Substitutions in a nanobody against the WRN-1 HRDC domain

The target is the HRDC domain of the Caenorhabditis elegans ATP-dependent helicase WRN-1.

Target sequence: PEKIDQLRSRLDDIRVGIANMHEVAPFQIVSNTVLDCFANLRPTSASNLEMIDGMSAQQKSRYGKRFVDCVVQFSKETGIA

Starting nanobody, numbered sequentially: EVKLVESGGGLVQPGGSLRLSCAASGFTGRVIIMGWYRQTPGKQRDLVADIFFNGSPYYGDSVKGRFTISRDNTKNTVYLQMNSLKPEDTAVYYCARNDKDRGLYYFYWGQGTQVTVSS

This is the structural model for those sequences.
């Protein structure tokens, strides 16, 4: 539970970083609901992105890997499945 | 005073190599991501490569396999090794950095370094 909150915060940092580079608001990258799904479902490959409701095909193609990589790295650091 | 200083640009023949450096100084925030972007006149900036604080690199499709981004935390420096350079790689290359400090996000650009690939 506390590790899930830590993951959620890290996913938000990634969204903000991308949004700043594209000079858009963070919600335009992906919604808060999408980040909540990433934190709770923790997909570990691009093929698992279909489990994330609320991502368009363009969002999956452009940003999906970056969020998946965050989940994978976080799991390695903390032991969470 | 925070600064991002790029170096290593120049003129090189097709097939050649260059190594760009971006030295960061004066930063007190926690780095989230640093990267390299490029821009040709009249066009939008394109992502070349970036690297998160934990060292996970990302590359744009046009440079994958030819460019390598790396970080040296002891020198607070990010590098872009560019191999097999092509004329279409000609651009101004900008270092960029996004920090988090006391709950706020800060974004910084360098001044840019020219890379020209021409025979």
């Amino acid at each position: 539970p506390e590790k899930i909150d830590q993951l959620r915060s890290r996913l938000d940092d990634i969204r903000v970083g991308i949004a700043n580079m594209h000079e858009v608001a963070p919600f335009q990258i992906v919604s808060n609901t999408v980040l909540d799904c990433f934190a709770n479902l923790r997909p570990t490959s691009a093929s698992n992105l279909e489990m994330i409701d609320g991502m368009s095909a363009q969002q999956k193609s452009r940003y999906g890997k970056r969020f998946v990589d965050c989940v994978v790295q976080f799991s390695k650091e903390t032991g969470i499945a | 005073e925070v600064k991002l200083v790029e170096s290593g640009g120049g003129l090189v023949q097709p097939g050649g190599s260059l190594r760009l450096s971006c030295a960061a100084s004066g930063f007190t925030g926690r780095v989230i991501i640093m990267g390299w972007y490029r821009q040709t006149p009249g066009k939008q900036r394109d992502l070349v490569a970036d690297i998160f604080f934990n060292g996970s690199p990302y590359y744009g499709d046009s440079v994958k396999g030819r460019f390598t981004i790396s970080r040296d935390n002891t020198k607070n420096t990010v590098y872009l090794q560019m191999n097999s350079l092509k004329p279409e790689d000609t651009a101004v290359y900008y270092c960029a950095r996004n920090d988090k400090d006391r709950g706020l996000y800060y974004f910084y650009w360098g001044q840019g370094t020219q890379v020209t690939v021409s025979s």

All structures and binding changes here are computed predictions, not measurements.

In the first step, the R30Y variant seems, by prediction, to bind less strongly than the starting design, which remains the incumbent. R30 in the binder's CDR1 forms a salt bridge with target D13. Tyrosine cannot supply that charge, a plausible cause, although the variant has no reliable pose to inspect.

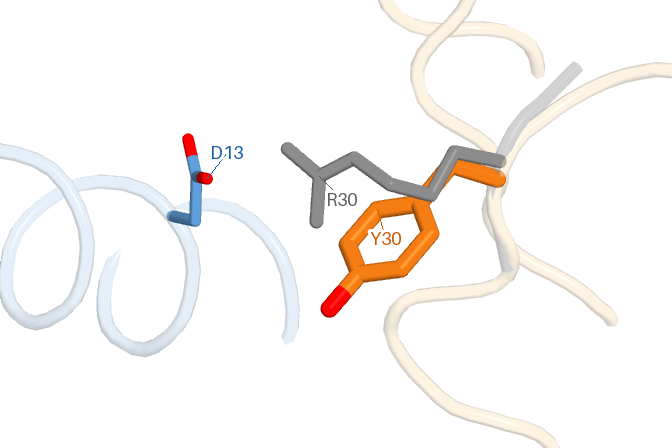
R30Y beside target D13, with the old side chain gray, the new one orange and target residues blue. Dashes in these pictures mark polar contacts in a single prediction; the text counts only contacts that most of the models share.

Predicted affinity after I32R, D50E and Y105D is essentially unchanged, so none is kept. In CDR1, R32 adds a salt bridge to target D13 and a hydrogen bond to target S9, while E50 in CDR2 preserves the bridge to target R66. In CDR3, Y105 hydrogen-bonds to target D13 and rests against V16, whereas D105 puts a negative charge near the target's acidic D12 and D13. The pose shifts, binder R30 loses its bridge, and gains and losses may cancel.

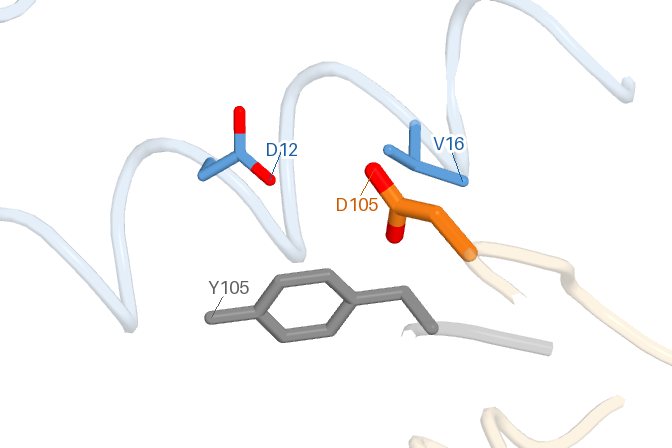
Y105D near target D12 and V16, with the old binder laid onto the new pose.

The modelled outcome of I33Q, Y58H and A96L is no real change in binding, and the incumbent stays. Binder positions 33 in CDR1 and 96 in CDR3 loosen their packing on target G17 and M21 respectively, while H58 in CDR2 lies against target R66 as tyrosine does. New contacts elsewhere, including binder F52 with target G17, may compensate.

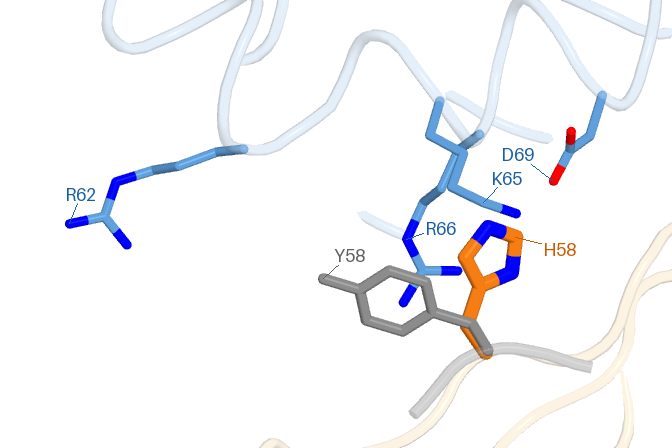
Y58H with target R62, K65, R66 and D69.

Introduce D50E alone and you get a decline in predicted binding, so aspartate stays. Glutamate keeps the charge that pairs with target R66 but is one carbon longer. Since it does form that bridge in the earlier combination, and no dependable pose emerges here, the cause is unclear.

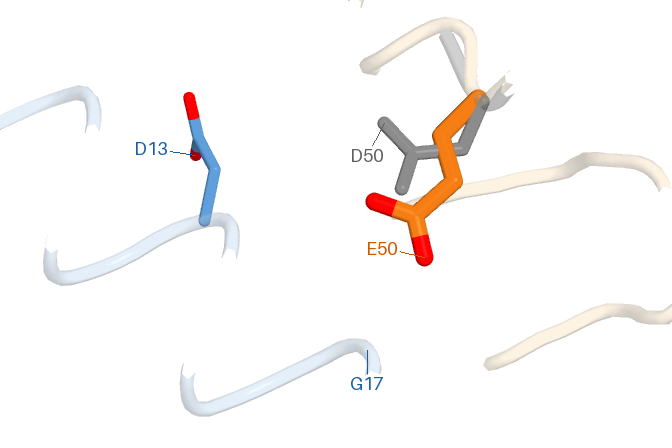
D50E with target D13 and G17, the old binder laid onto the new pose.

The variant with F52W, N54Y and N98S seems, as modelled, to bind about as strongly as the incumbent and is set aside. In CDR2, the larger W52 keeps target I14 but trades R66 for C70, and Y54 settles against target Q73. In CDR3, S98 loses asparagine's hydrogen bond to target N20, perhaps offsetting the added packing.

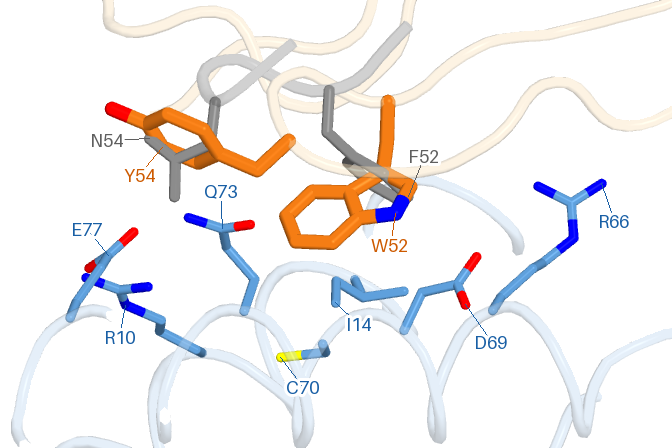
F52W and N54Y with target residues including I14, R66, C70 and Q73.

Computed affinity after N54Y, Y105L and F107L is about the same, leaving the incumbent in place. In a shifted pose, Y54 meets target R10. The two CDR3 leucines retain hydrophobic contact with target V16 and M21, which may help explain why losing their contacts with target D13 and N20 is tolerated.

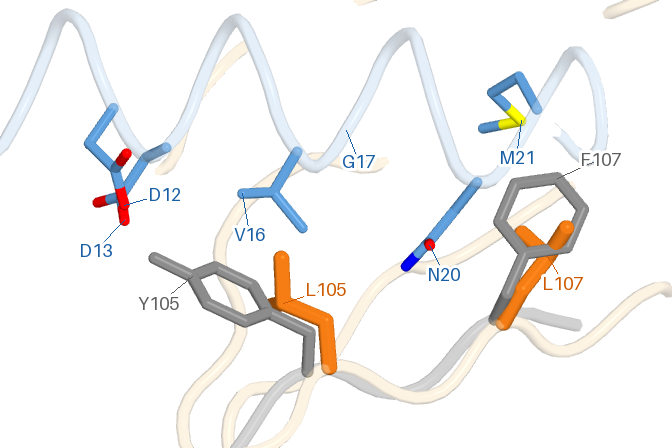
Y105L and F107L with target residues including D13, V16, N20 and M21.

The outcome of F52L with P57T is a large predicted gain in binding, and this variant becomes the incumbent. L52 keeps phenylalanine's contacts with target I14 and R66 and also reaches I18, while T57 just grazes target R66, where proline has no steady contact. Nearby, binder D50, F53 and S56 gain contacts with target H22, I14 and R66 respectively. Leucine may fit the helices better, or removing proline may let CDR2 settle; this step cannot separate the two.

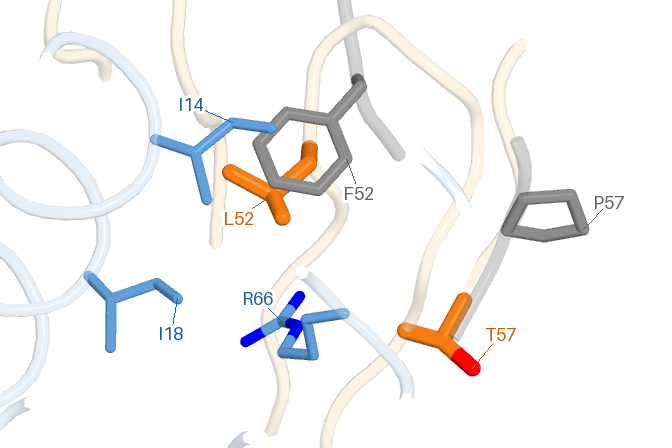
F52L and P57T with target I14, I18 and R66.

Introduce S56D, N98V and F107K and you get an improvement in predicted binding, so all three are carried forward. Where S56 hydrogen-bonds to target R66, D56 forms salt bridges with both K65 and R66, which may outweigh its closeness to the target's acidic D69. V98 still packs against target N20, without the hydrogen bond. K107 gives up target M21 but hydrogen-bonds to the backbone of N20. No single substitution can take the credit.

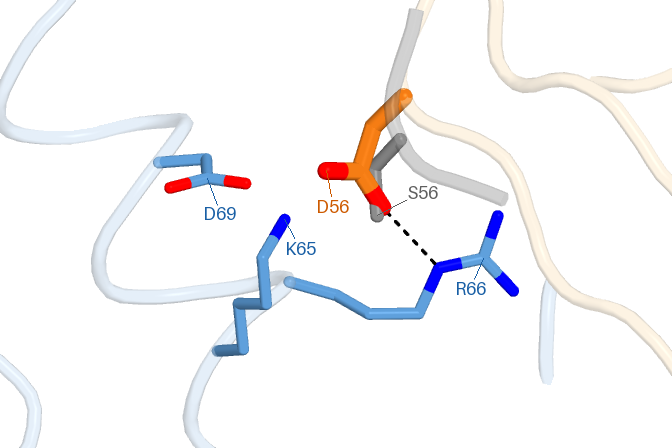
S56D with target K65, R66 and D69.

The variant with N54D, D56S and K107L appears in the prediction to bind less strongly than the incumbent and is dropped. D54 loses a hydrogen bond to target Q73, S56 loses both salt bridges, and L107 cannot bond to the backbone of target N20. The combined loss of polar contacts is a likely cause.

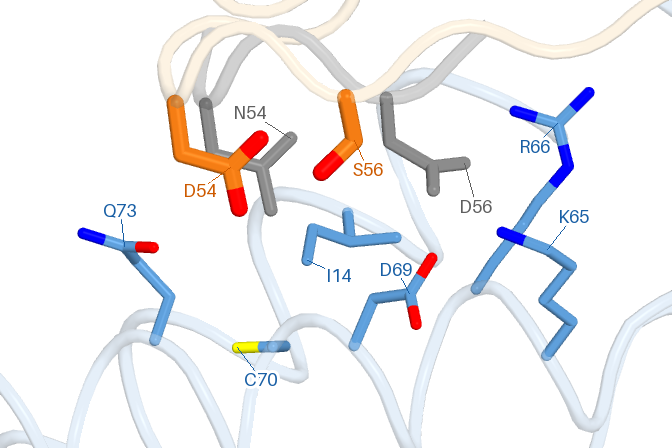
D56S and N54D with target residues including K65, R66, D69 and Q73.

Expected affinity after Y105W is effectively unchanged, and tyrosine stays. Tryptophan covers target D13 and V16 without tyrosine's hydrogen bond to D13, suggesting that this bond is dispensable.

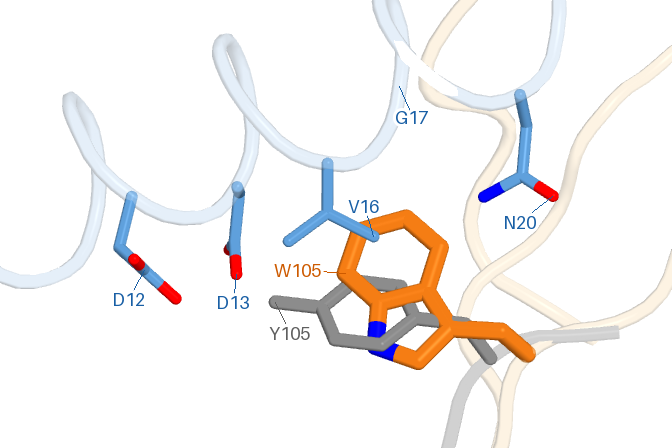
Y105W with target residues including D13 and V16.

The computed outcome of Y105M is a loss of binding, so tyrosine again stays. Methionine also touches target D13 and V16 without the hydrogen bond, and binder D56 loses its bridge to target R66. A broad ring may suit this surface better than a flexible chain, but leucine and aspartate are tolerated in earlier combinations, so the local contacts do not fully explain the result.

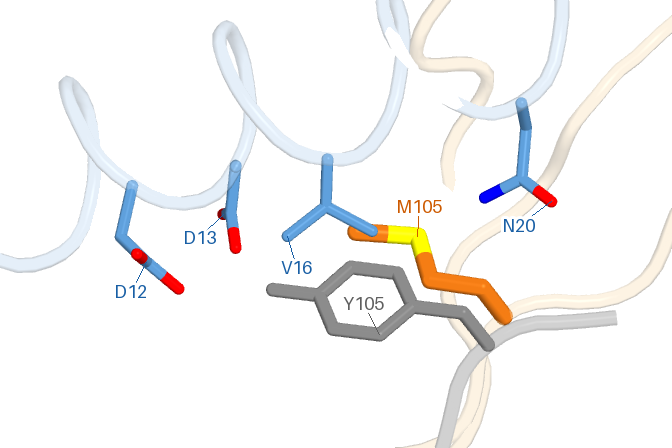
Y105M with target D12, D13, V16 and N20.

Introduce D56S, Y58D and K107P and predicted binding declines, so the incumbent stands. S56 exchanges two salt bridges for hydrogen bonds, while D58 leaves target H22 to form a bridge with R66. P107 loses the bond to the backbone of target N20. Moving the negative charge along CDR2 apparently does not cover these losses.

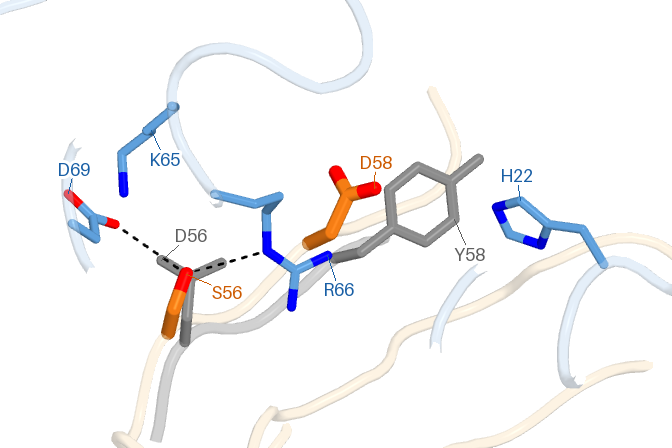
D56S and Y58D with target H22, K65, R66 and D69.

The G35D and F53V variant seems, by prediction, to bind far less strongly than the incumbent and is discarded. G35 in CDR1 lies at the edge of target M21, and F53 in CDR2 rests on target I14. Aspartate may force a charge into a tight, nonpolar space, and valine may be too short, but without a trustworthy pose both ideas remain conjecture.

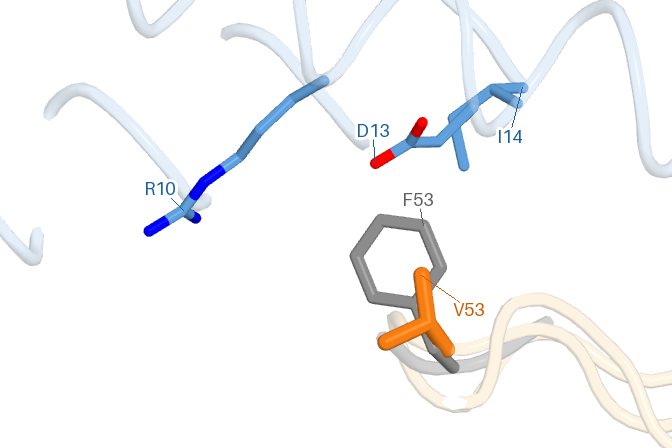
F53V with target R10, D13 and I14.

Modelled affinity after L52Q and Y58F is reduced, and neither is kept. Q52 hydrogen-bonds to target R66 but abandons I14, and binder D56 loses its salt bridge and backbone bond to that arginine. F58 preserves the contact with target H22, so the polar glutamine is the likelier cause, though it is not tested alone.

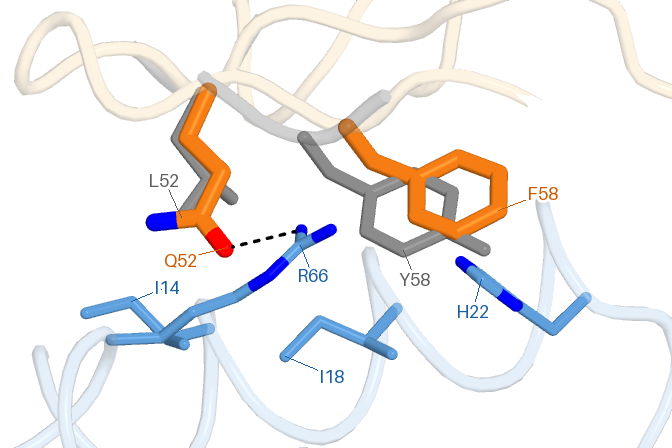
L52Q and Y58F with target I14, I18, H22 and R66.

The outcome of M34V, Y58E and V98Y is a large predicted loss of binding, leaving the incumbent unchanged. Position 34 in CDR1 still only brushes target M21, E58 leaves target H22 for a bridge with R66, and Y98 spreads over target V16, G17 and N20. Binder Y105 loses packing on target D13, and binder K107 moves its hydrogen bond off the backbone of target N20. Crowding in CDR3 is possible, but the contacts do not explain so large a drop.

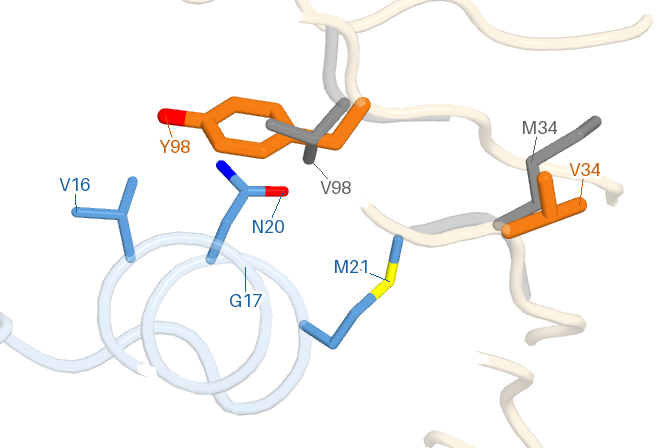
V98Y and M34V with target V16, G17, N20 and M21.

Introduce M34T and you get a slight improvement in predicted binding, making this the incumbent. Threonine, like methionine, makes only glancing contact with target M21, so the interface offers no clear explanation.

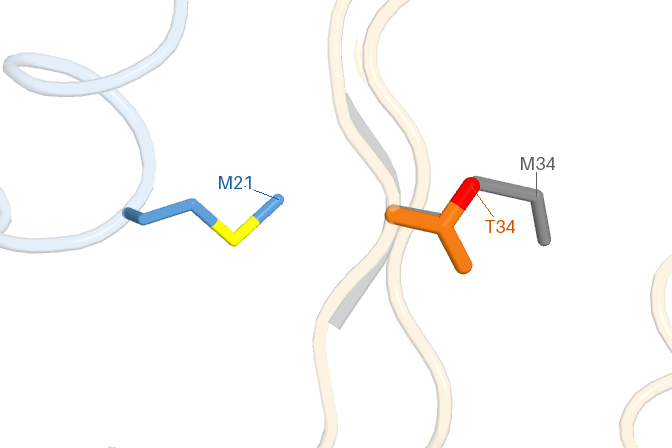
M34T beside target M21.

The best design overall carries M34T, F52L, S56D, P57T, N98V and F107K. Its interface is modelled with confidence, and it is predicted to bind far more strongly than the start.

Final sequence: EVKLVESGGGLVQPGGSLRLSCAASGFTGRVIITGWYRQTPGKQRDLVADILFNGDTYYGDSVKGRFTISRDNTKNTVYLQMNSLKPEDTAVYYCARVDKDRGLYYKYWGQGTQVTVSS

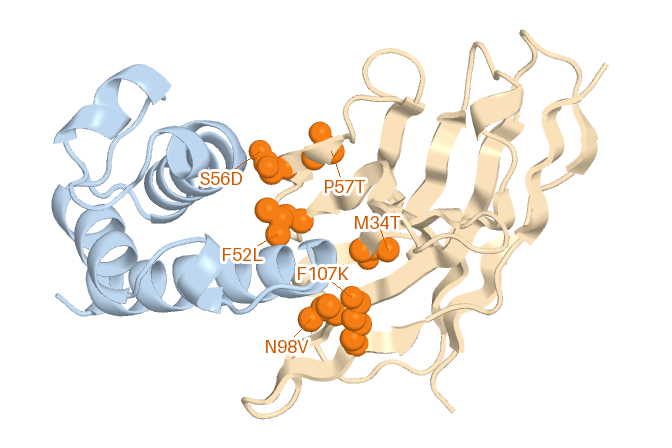
The whole final complex, with the target pale blue, the binder pale orange and side chains that differ from the start as orange spheres.

The predictions favor a binder that covers the target's nonpolar I14, V16 and M21 and matches the charges around them. Target D13 pairs with positive side chains at binder R30 and K100, while target K65 and R66 suit aspartate at binder 56, with D50 also bridging R66. For packing, the favored set has binder L52 and F53 on target I14, binder I33, Y37 and L47 around target M21, an aromatic residue at 58 against target H22, and tyrosine or tryptophan at 105 over target V16. A compact V98 and a hydrogen-bonding K107 meet target N20, and threonines at binder 34 and 57 contribute little direct contact.

Single substitutions argue against tyrosine at binder 30, glutamate at 50 and methionine at 105. With less certainty, because they come in combinations, the predictions also disfavor a charge at 35, a polar residue at 52, a smaller one at 53, losing the acid at 56, adding one at 58, and a bulky ring at 98.